Scientist: A phenylalanine sits among acidic residues on the helical face of our target, nuclear transport factor 2 from Anaeramoeba flamelloides.

The target sequence is: MTDFEEIGKEFLSFYYDTFDNNREGLADLYQEESMLTYNGEQFKGQESILKKLTGLQFESIQHQLNDYQSHPSLQDSVLVSACGTIFIDKNENGINFSQVFLLAPVQGSNSYFIYNDIFSLNLN

The starting nanobody, numbered sequentially along its chain, is: DVQLVESGGGLVQPGGSLRLSCAASESIAGIPYLAWYRQGPGEQRELVAVIDSARRTTYADSVKGRFTISRDNAKNMVYLLMSNLRPEDTAVYYCNRLLARPWGQGTQVTVSS

This is the structural model for those sequences.
């Protein structure tokens, strides 16, 4: 497994586990230049993005990944694509989703942050 | 550039306990995610535990309830307390920033009777 494949897999595992169990723990993956599109609605910056994610109204959520891909991208970034199903409030009828992340290097560090995040529900 | 050095590995019997240490060359107070990983014989490296700057923790399912990650920002240390060890916990354990490269030397943990 190459570094960009390992980074993508590690990232998705951490992201969804943290999302499902303690969304506040995602805060430092986002920075001022980060942008989220959530079902067509746009948010920019750590504070705005975390307000959206922590403000989502459900009692429980579980992301189940079906597939993912990782590519190396410009300026040493990593493009990560994921799709799967979310189960909200333990509803046995899941909702399909797709999500794309662009992971950019943290300047002065050997790690990554989320530069772009595009989340879509596939309601039909 | 922060150097992270693992130590505290060794041979332990099943059911035993061991504490791993990770010493940082610089302040860790500003590092948002610190993590332990492990790589067993013939296996891919896996994320074991993460601790953030607010000391929130995340664990792999295989170690929940048995392992505890902690950070001491004053001493620039990250710890992994491992309890009720099993043979399948045998691995080289690595400490790093989340999603970071390169890897250190690691510290070997061997659980064997």
């Amino acid at each position: 497994m190459t570094d960009f494949e390992e980074i993508g897999k590690e990232f998705l595992s951490f992201y969804y586990d943290t999302f499902d169990n303690n969304r506040e723990g995602l805060a430092d993956l986002y920075q001022e230049e980060s942008m989220l599109t959530y079902n067509g609605e746009q948010f920019k910056g750590q504070e705005s993005i975390l307000k959206k994610l922590t403000g989502l109204q459900f009692e429980s959520i579980q992301h189940q990944l079906n597939d993912y891909q990782s590519h190396p991208s410009l300026q040493d970034s990593v493009l990560v694509s994921a799709c799967g199903t979310i189960f909200i409030d333990k509803n046995e009828n899941g909702i399909n989703f797709s999500q794309v992340f662009l992971l950019a290097p943290v300047q002065g560090s050997n790690s990554y942050f989320i530069y772009n995040d595009i989340f879509s529900l596939n309601l039909n | 550039d922060v150097q992270l050095v693992e130590s505290g590995g060794g041979l332990v019997q099943p059911g035993g306990s061991l504490r791993l240490s990770c010493a940082a060359s610089e302040s860790i107070a500003g590092i948002p995610y610190l993590a332990w990983y492990r790589q067993g014989p013939g296996e891919q490296r896996e994320l074991v535990a993460v601790i953030d700057s607010a000391r929130r923790t995340t664990y792999a399912d295989s170690v929940k309830g048995r392992f505890t990650i902690s950070r001491d920002n004053a001493k620039n240390m990250v710890y992994l307390l491992m309890s009720n060890l099993r043979p399948e916990d045998t691995a080289v354990y690595y400490c790093n920033r989340l999603l970071a490269r390169p890897w250190g030397q690691g510290t070997q943990v061997t659980v064997s009777s």

Colleague: That is target F14, which meets binder Y33, V50 and L98. Every structure and outcome here is a model's prediction, plausible but untested by experiment.

Scientist: Take S53R/A100G. Binder S53 in CDR2 grazes target D28, and A100 in CDR3 rests against target N110. What happens?

Colleague: The design comes out ahead in the prediction and becomes the running best. R53 forms a salt bridge with D28, while G100 only skims N110 and S111. The charge pair is a plausible reason, though the edits aren't separated.

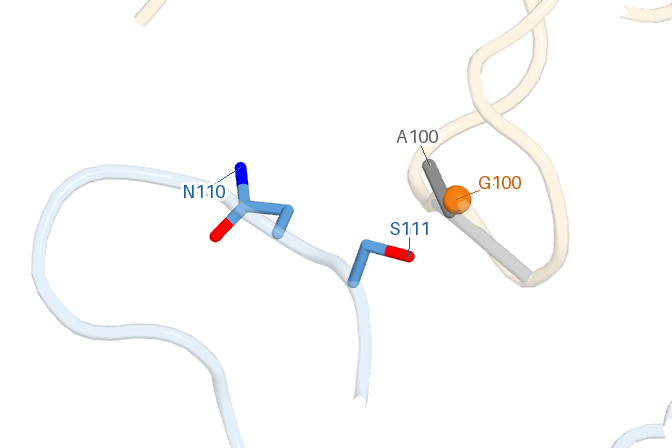
A100G beside target N110 and S111, with the old side chain gray, the new one orange and target residues blue. These views use one predicted model apiece and draw its polar contacts as dashes; some don't hold up in repeat predictions, and the text doesn't count them.

Scientist: What about R97T/L99N in CDR3? R97 lies against target S109 and S111, and L99 against I7, E10, F11 and Y112.

Colleague: It underperforms badly in silico, with no reliable binding mode. A polar asparagine probably suits that largely hydrophobic patch poorly, but either edit could be responsible.

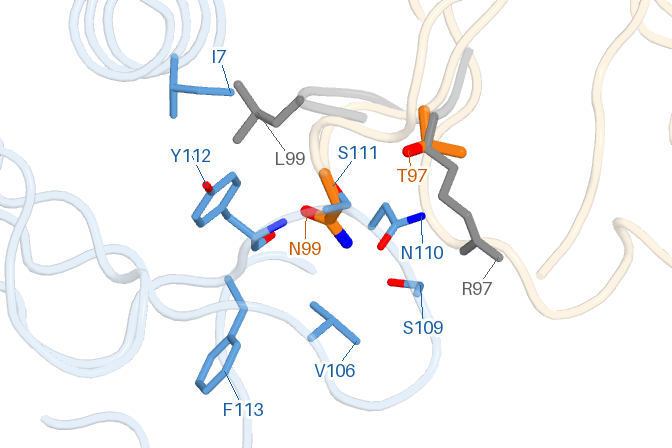
R97T/L99N overlaid on the earlier pose, near target I7 and S109 to Y112.

Scientist: And L99Y/R101N? Besides L99's patch, this involves CDR3's R101, which forms salt bridges with target D3, E6 and E10 and also contacts I7 and N110.

Colleague: The pair is predicted to be severely damaging, and the model cannot place the binder with confidence. Tyrosine may crowd the patch, and asparagine has no charge to offer the acids.

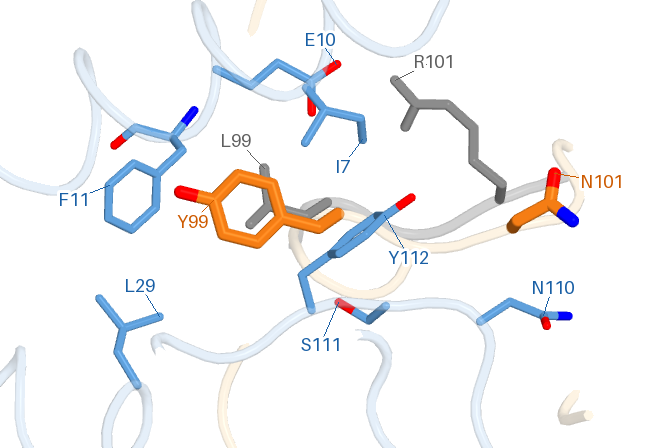
L99Y/R101N overlaid on the earlier pose, near target I7, E10, F11 and Y112.

Scientist: In CDR1, P32 sits against target D28. How does P32L fare?

Colleague: It falls far behind in the prediction. Leucine still touches D28, but binder Y37, in the framework, loses its hydrogen bond to target E10. New contacts with target F14 and T18 evidently don't compensate.

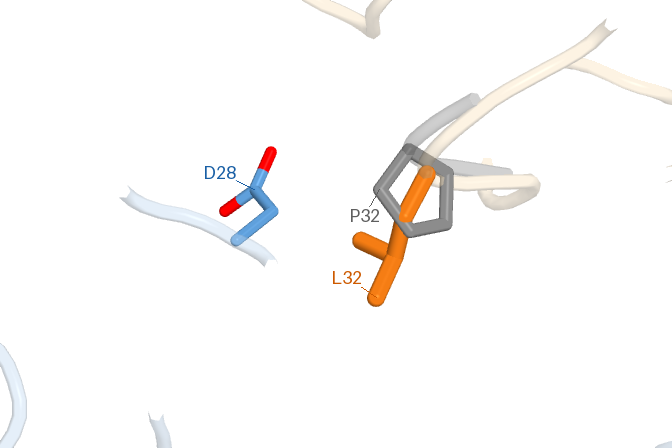
P32L beside target D28.

Scientist: And P32Y, with an aromatic ring replacing that proline next to D28?

Colleague: That is expected to hurt greatly too. Again the D28 contact stays and the Y37 hydrogen bond goes. Proline restricts the backbone, so I infer that it shapes CDR1 in a way these larger residues cannot.

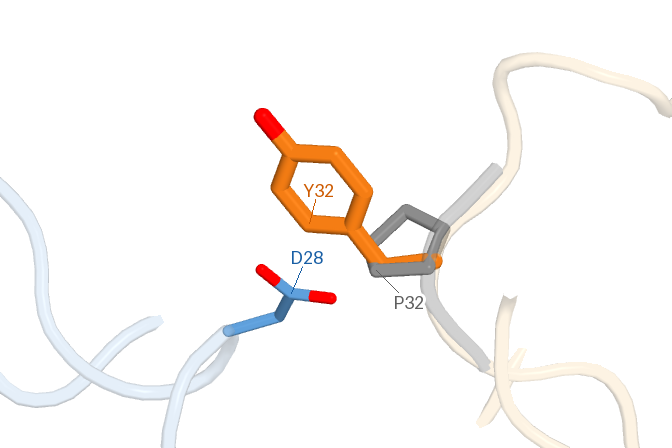
P32Y beside target D28.

Scientist: CDR3 has a proline, P102, just brushing target N110. What does P102L do?

Colleague: It is predicted to diminish binding. Leucine makes fuller contact with N110, but neighboring R101 loses its salt bridges to target D3 and E6. That cost may outweigh the added contact.

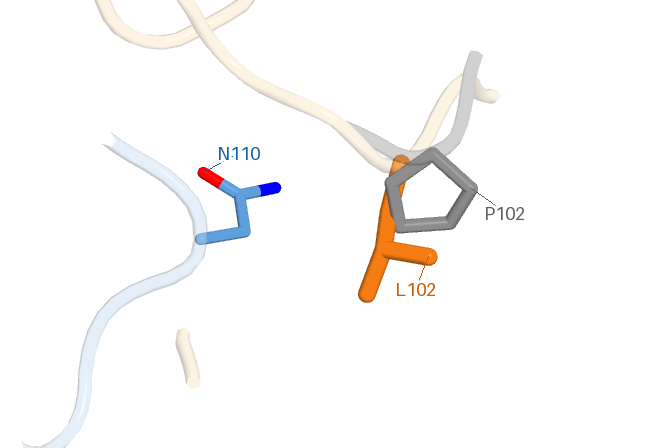
P102L beside target N110.

Scientist: What about R97T alone, replacing the arginine that lies along target S109 and S111?

Colleague: It underperforms by a wide margin in silico. Threonine only grazes N110 and S111, so arginine's reach along this loop probably matters. This edit could explain the R97T/L99N result without any contribution from L99N.

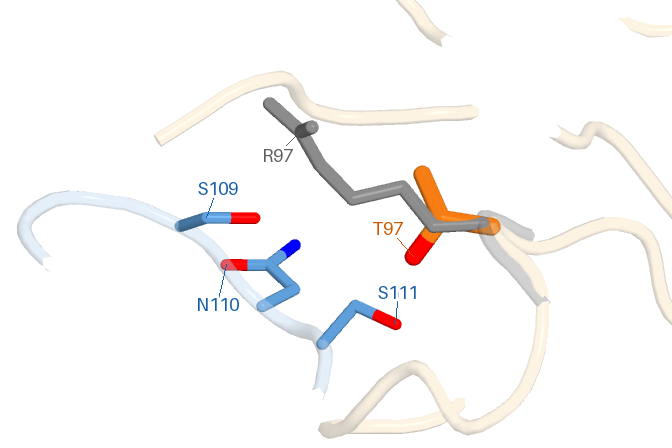
R97T beside target S109, N110 and S111.

Scientist: Then R97P/L98I? R97 lines that loop, while L98 touches target F14 and hydrogen-bonds through its backbone to S111.

Colleague: The prediction puts it far behind, without a dependable pose. Proline lacks arginine's reach and constrains the backbone, while isoleucine branches close to it. Either might distort CDR3.

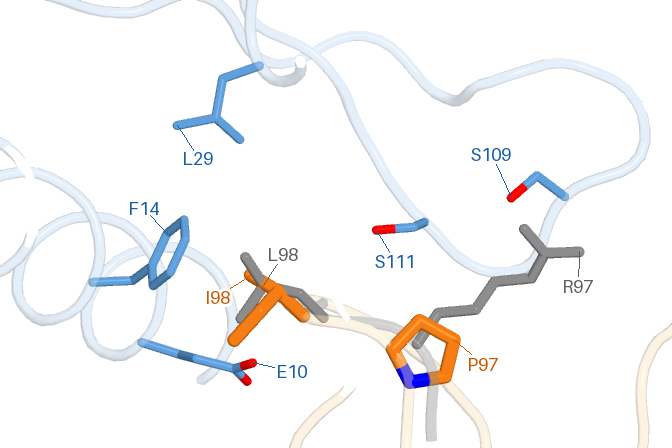
R97P/L98I near target E10, F14, L29, S109 and S111.

Scientist: P32M/R53M changes the proline resting on target D28 and the arginine paired with it. What follows?

Colleague: It is expected to hurt severely, and no convincing complex emerges. Methionine supplies neither rigidity nor charge. Since the other P32 replacements do so poorly alone, this says little about R53.

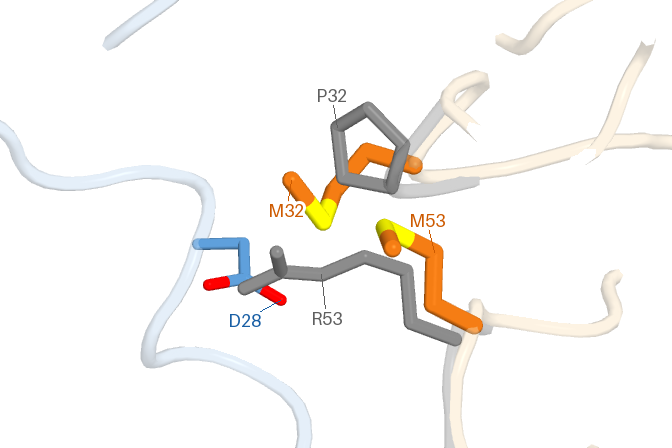
P32M/R53M beside target D28.

Scientist: Consider Y33H/R56N. Y33 in CDR1 contacts target F14, D28 and L29 and hydrogen-bonds to the backbone of G25, D28 and L29. R56 in CDR2 forms a salt bridge with E24.

Colleague: Together they are predicted to diminish binding sharply. Histidine keeps the F14 and L29 contacts but loses the hydrogen bonds, and N56 merely skims target N22. Both shorter side chains give up polar partners, so either may contribute.

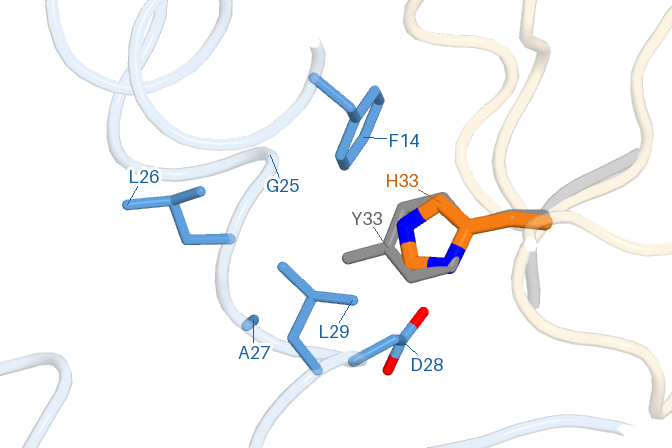
Y33H beside target F14 and G25 to L29.

Scientist: How about L98F, where leucine meets target F14 and its backbone bonds to S111?

Colleague: This outperforms the running best in silico and replaces it. F98 keeps both interactions and also reaches target E10 and L29. The broader ring probably fills the space beside F14 more completely.

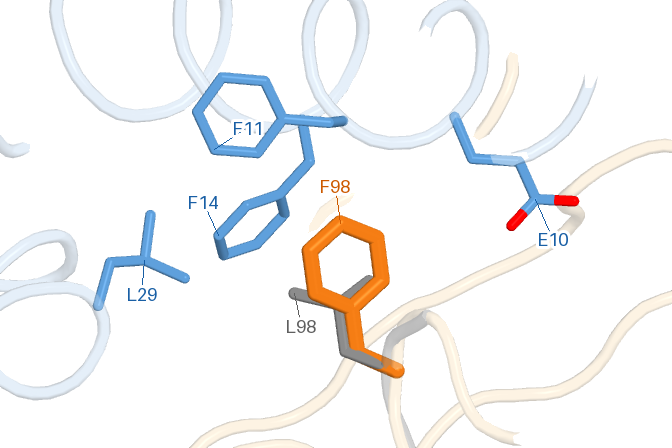
L98F among target E10, F11, F14 and L29.

Scientist: Y33F removes the hydroxyl from a tyrosine that touches target F14, D28 and L29 and now bonds to the G25 and D28 backbone. Does that matter?

Colleague: The design comes out behind in the prediction. The ring keeps its contacts, but the hydrogen bonds vanish, as does binder R56's salt bridge to E24. The hydroxyl appears to anchor this region.

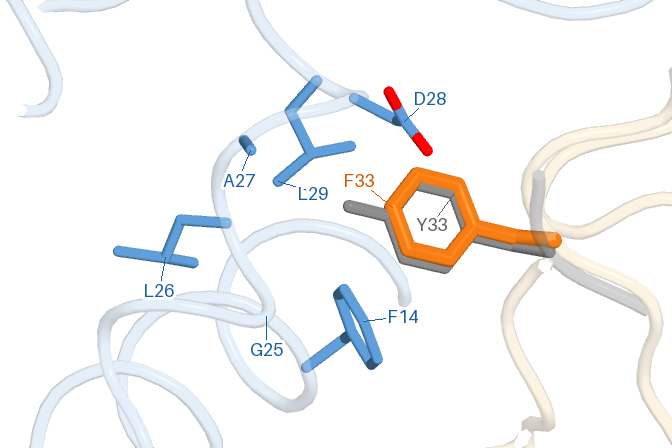
Y33F beside target F14 and G25 to L29.

Scientist: And Y33W/D52G? It changes that same tyrosine along with D52, a CDR2 residue in slight contact with target G25.

Colleague: It is predicted to be highly damaging, leaving the binder's placement uncertain. Tryptophan is bulkier and lacks the hydroxyl, while glycine may loosen CDR2. Their effects can't be separated.

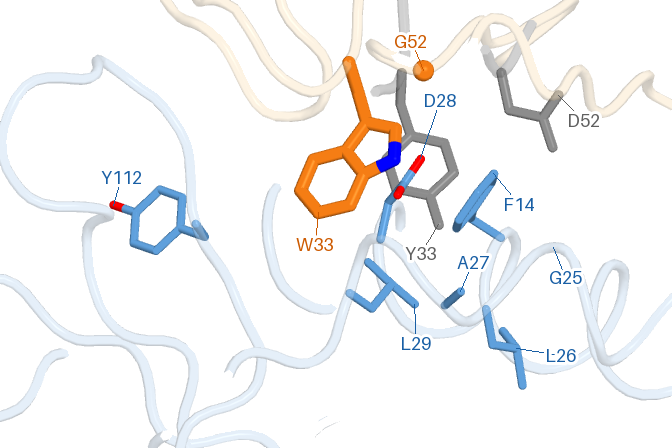
Y33W/D52G near target F14, G25, D28 and L29.

Scientist: What about F98Y/G100N? F98 meets target E10, F14 and L29, and G100 lightly touches N110 and S111.

Colleague: It underperforms heavily in silico. Yet Y98 gains a hydrogen bond to E10's backbone, and N100 bonds to the backbone of N110 and S111. The L29 contact goes, along with binder R101's backbone-to-backbone bond with N110. Perhaps the new bonds come at the expense of CDR3's fit.

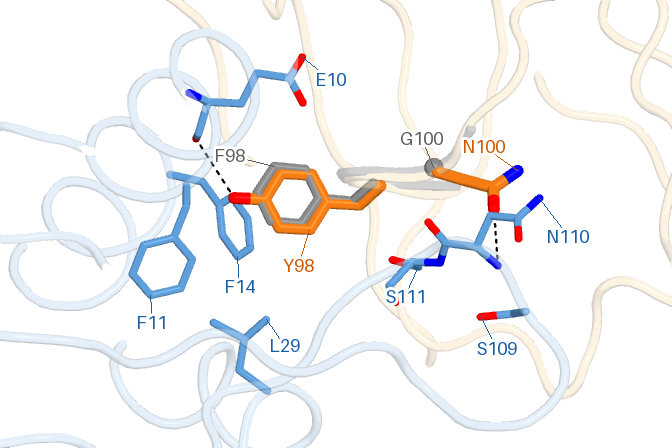
F98Y/G100N near target E10, F14, L29, N110 and S111.

Scientist: D52S/G100P changes residues with only glancing contacts, D52 with target G25 and G100 with N110 and S111. How does it do?

Colleague: It lands far behind in the prediction, with no trustworthy pose. Those faint contacts don't explain it. Proline might force an unsuitable bend in CDR3, or D52 might support CDR2.

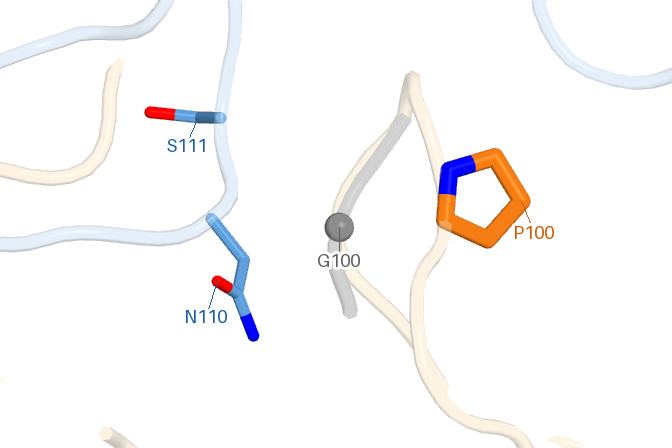
G100P beside target N110 and S111.

Scientist: Take T58I/L99I. T58 in CDR2 touches target F14 and D17, and L99 lies against I7, E10, F11 and Y112.

Colleague: The pair is expected to hurt considerably. I58 loses F14, and I99 loses I7 and F11. Both edits thin out the hydrophobic contact, and isoleucine's early branch may keep it from reaching as deep as L99.

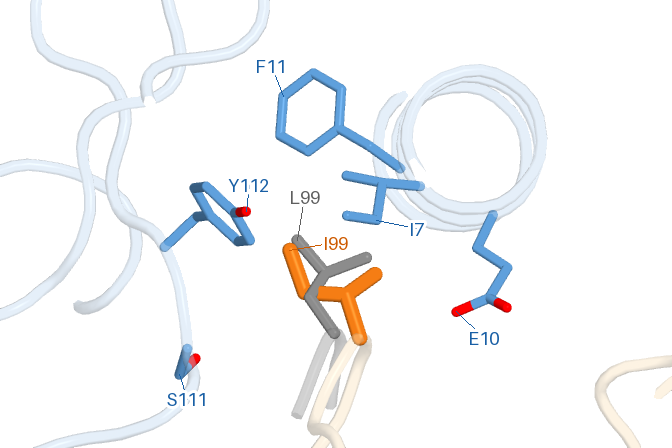
L99I near target I7, E10, F11 and Y112.

Scientist: And L99M/P102K, changing the leucine in that patch and the proline that brushes target N110?

Colleague: This is predicted to boost binding, and it becomes the running best. M99 retains all of leucine's partners, and K102 rests against N110, which binder N96 and R97 now engage too. Some contacts go, including F98's with L29 and R101's salt bridge to D3. Flexible methionine may fit well, and lysine may suit an acidic target, but neither edit can be credited alone.

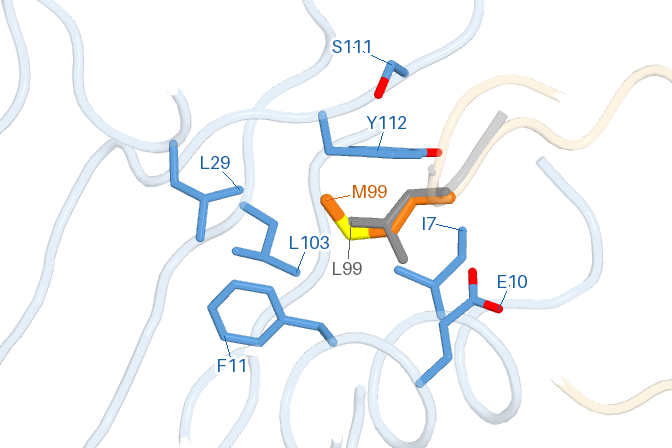
L99M among target I7, E10, F11 and Y112.

Scientist: In CDR2, what about R53K/Y59H? R53 pairs with target D28, and Y59 hardly reaches D17.

Colleague: It is predicted to be tolerated, with essentially no change, so the running best stays. K53 keeps the salt bridge, and H59 has no lasting target contact. Either positive side chain seems to serve opposite D28.

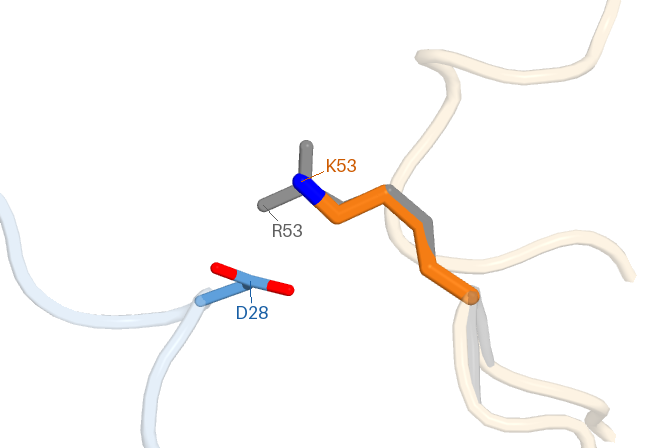
R53K beside target D28.

Scientist: And R101D? That arginine touches target D3 and I7, forms salt bridges with E6 and E10, and bonds through its backbone to N110.

Colleague: It is predicted to diminish binding drastically. Only the backbone bond survives. Aspartate brings negative charge toward a cluster of acids, so repulsion probably adds to the loss of the salt bridges.

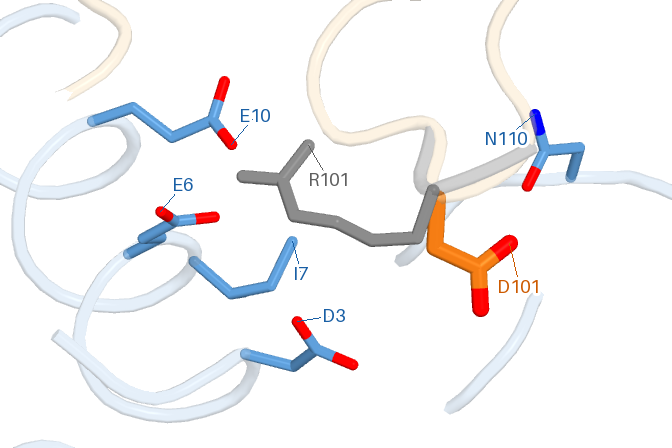
R101D near target D3, E6, I7, E10 and N110.

Scientist: Which design is best overall?

Colleague: The one carrying S53R/L98F/L99M/A100G/P102K. It comes out far ahead of the start in the prediction, with a confidently modelled interface.

Its sequence is: DVQLVESGGGLVQPGGSLRLSCAASESIAGIPYLAWYRQGPGEQRELVAVIDRARRTTYADSVKGRFTISRDNAKNMVYLLMSNLRPEDTAVYYCNRFMGRKWGQGTQVTVSS

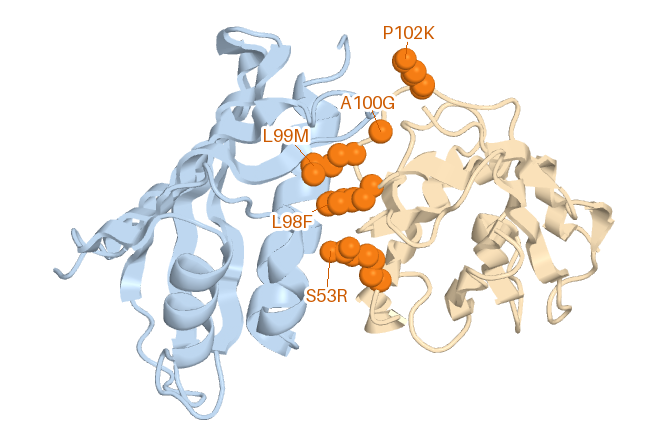
The final complex, with the target pale blue, the binder pale orange and side chains that differ from the start as orange spheres.

Scientist: So what does this target want from a binder?

Colleague: The predictions favor a hydrophobic center bordered by positive charge. At the center, they favor phenylalanine at binder position 98 against target F14, and methionine or leucine at 99 against I7, F11 and Y112. Binder Y33 supplies both a ring for F14 and a hydroxyl for the backbone around G25 and D28.

Around that, they favor R101 facing target E6 and E10, arginine or lysine at 53 facing D28, and the long R97 along the N110 loop. P32 is worth keeping, probably for CDR1's shape. G100 and K102 belong to the best design, but their separate value is unknown.

They argue against negative charge at 101, shortening R97, replacing P32 with larger residues and removing Y33's hydroxyl. Polar, aromatic or beta-branched residues at 99, and asparagine or proline at 100, also look risky, though those appear only alongside other edits.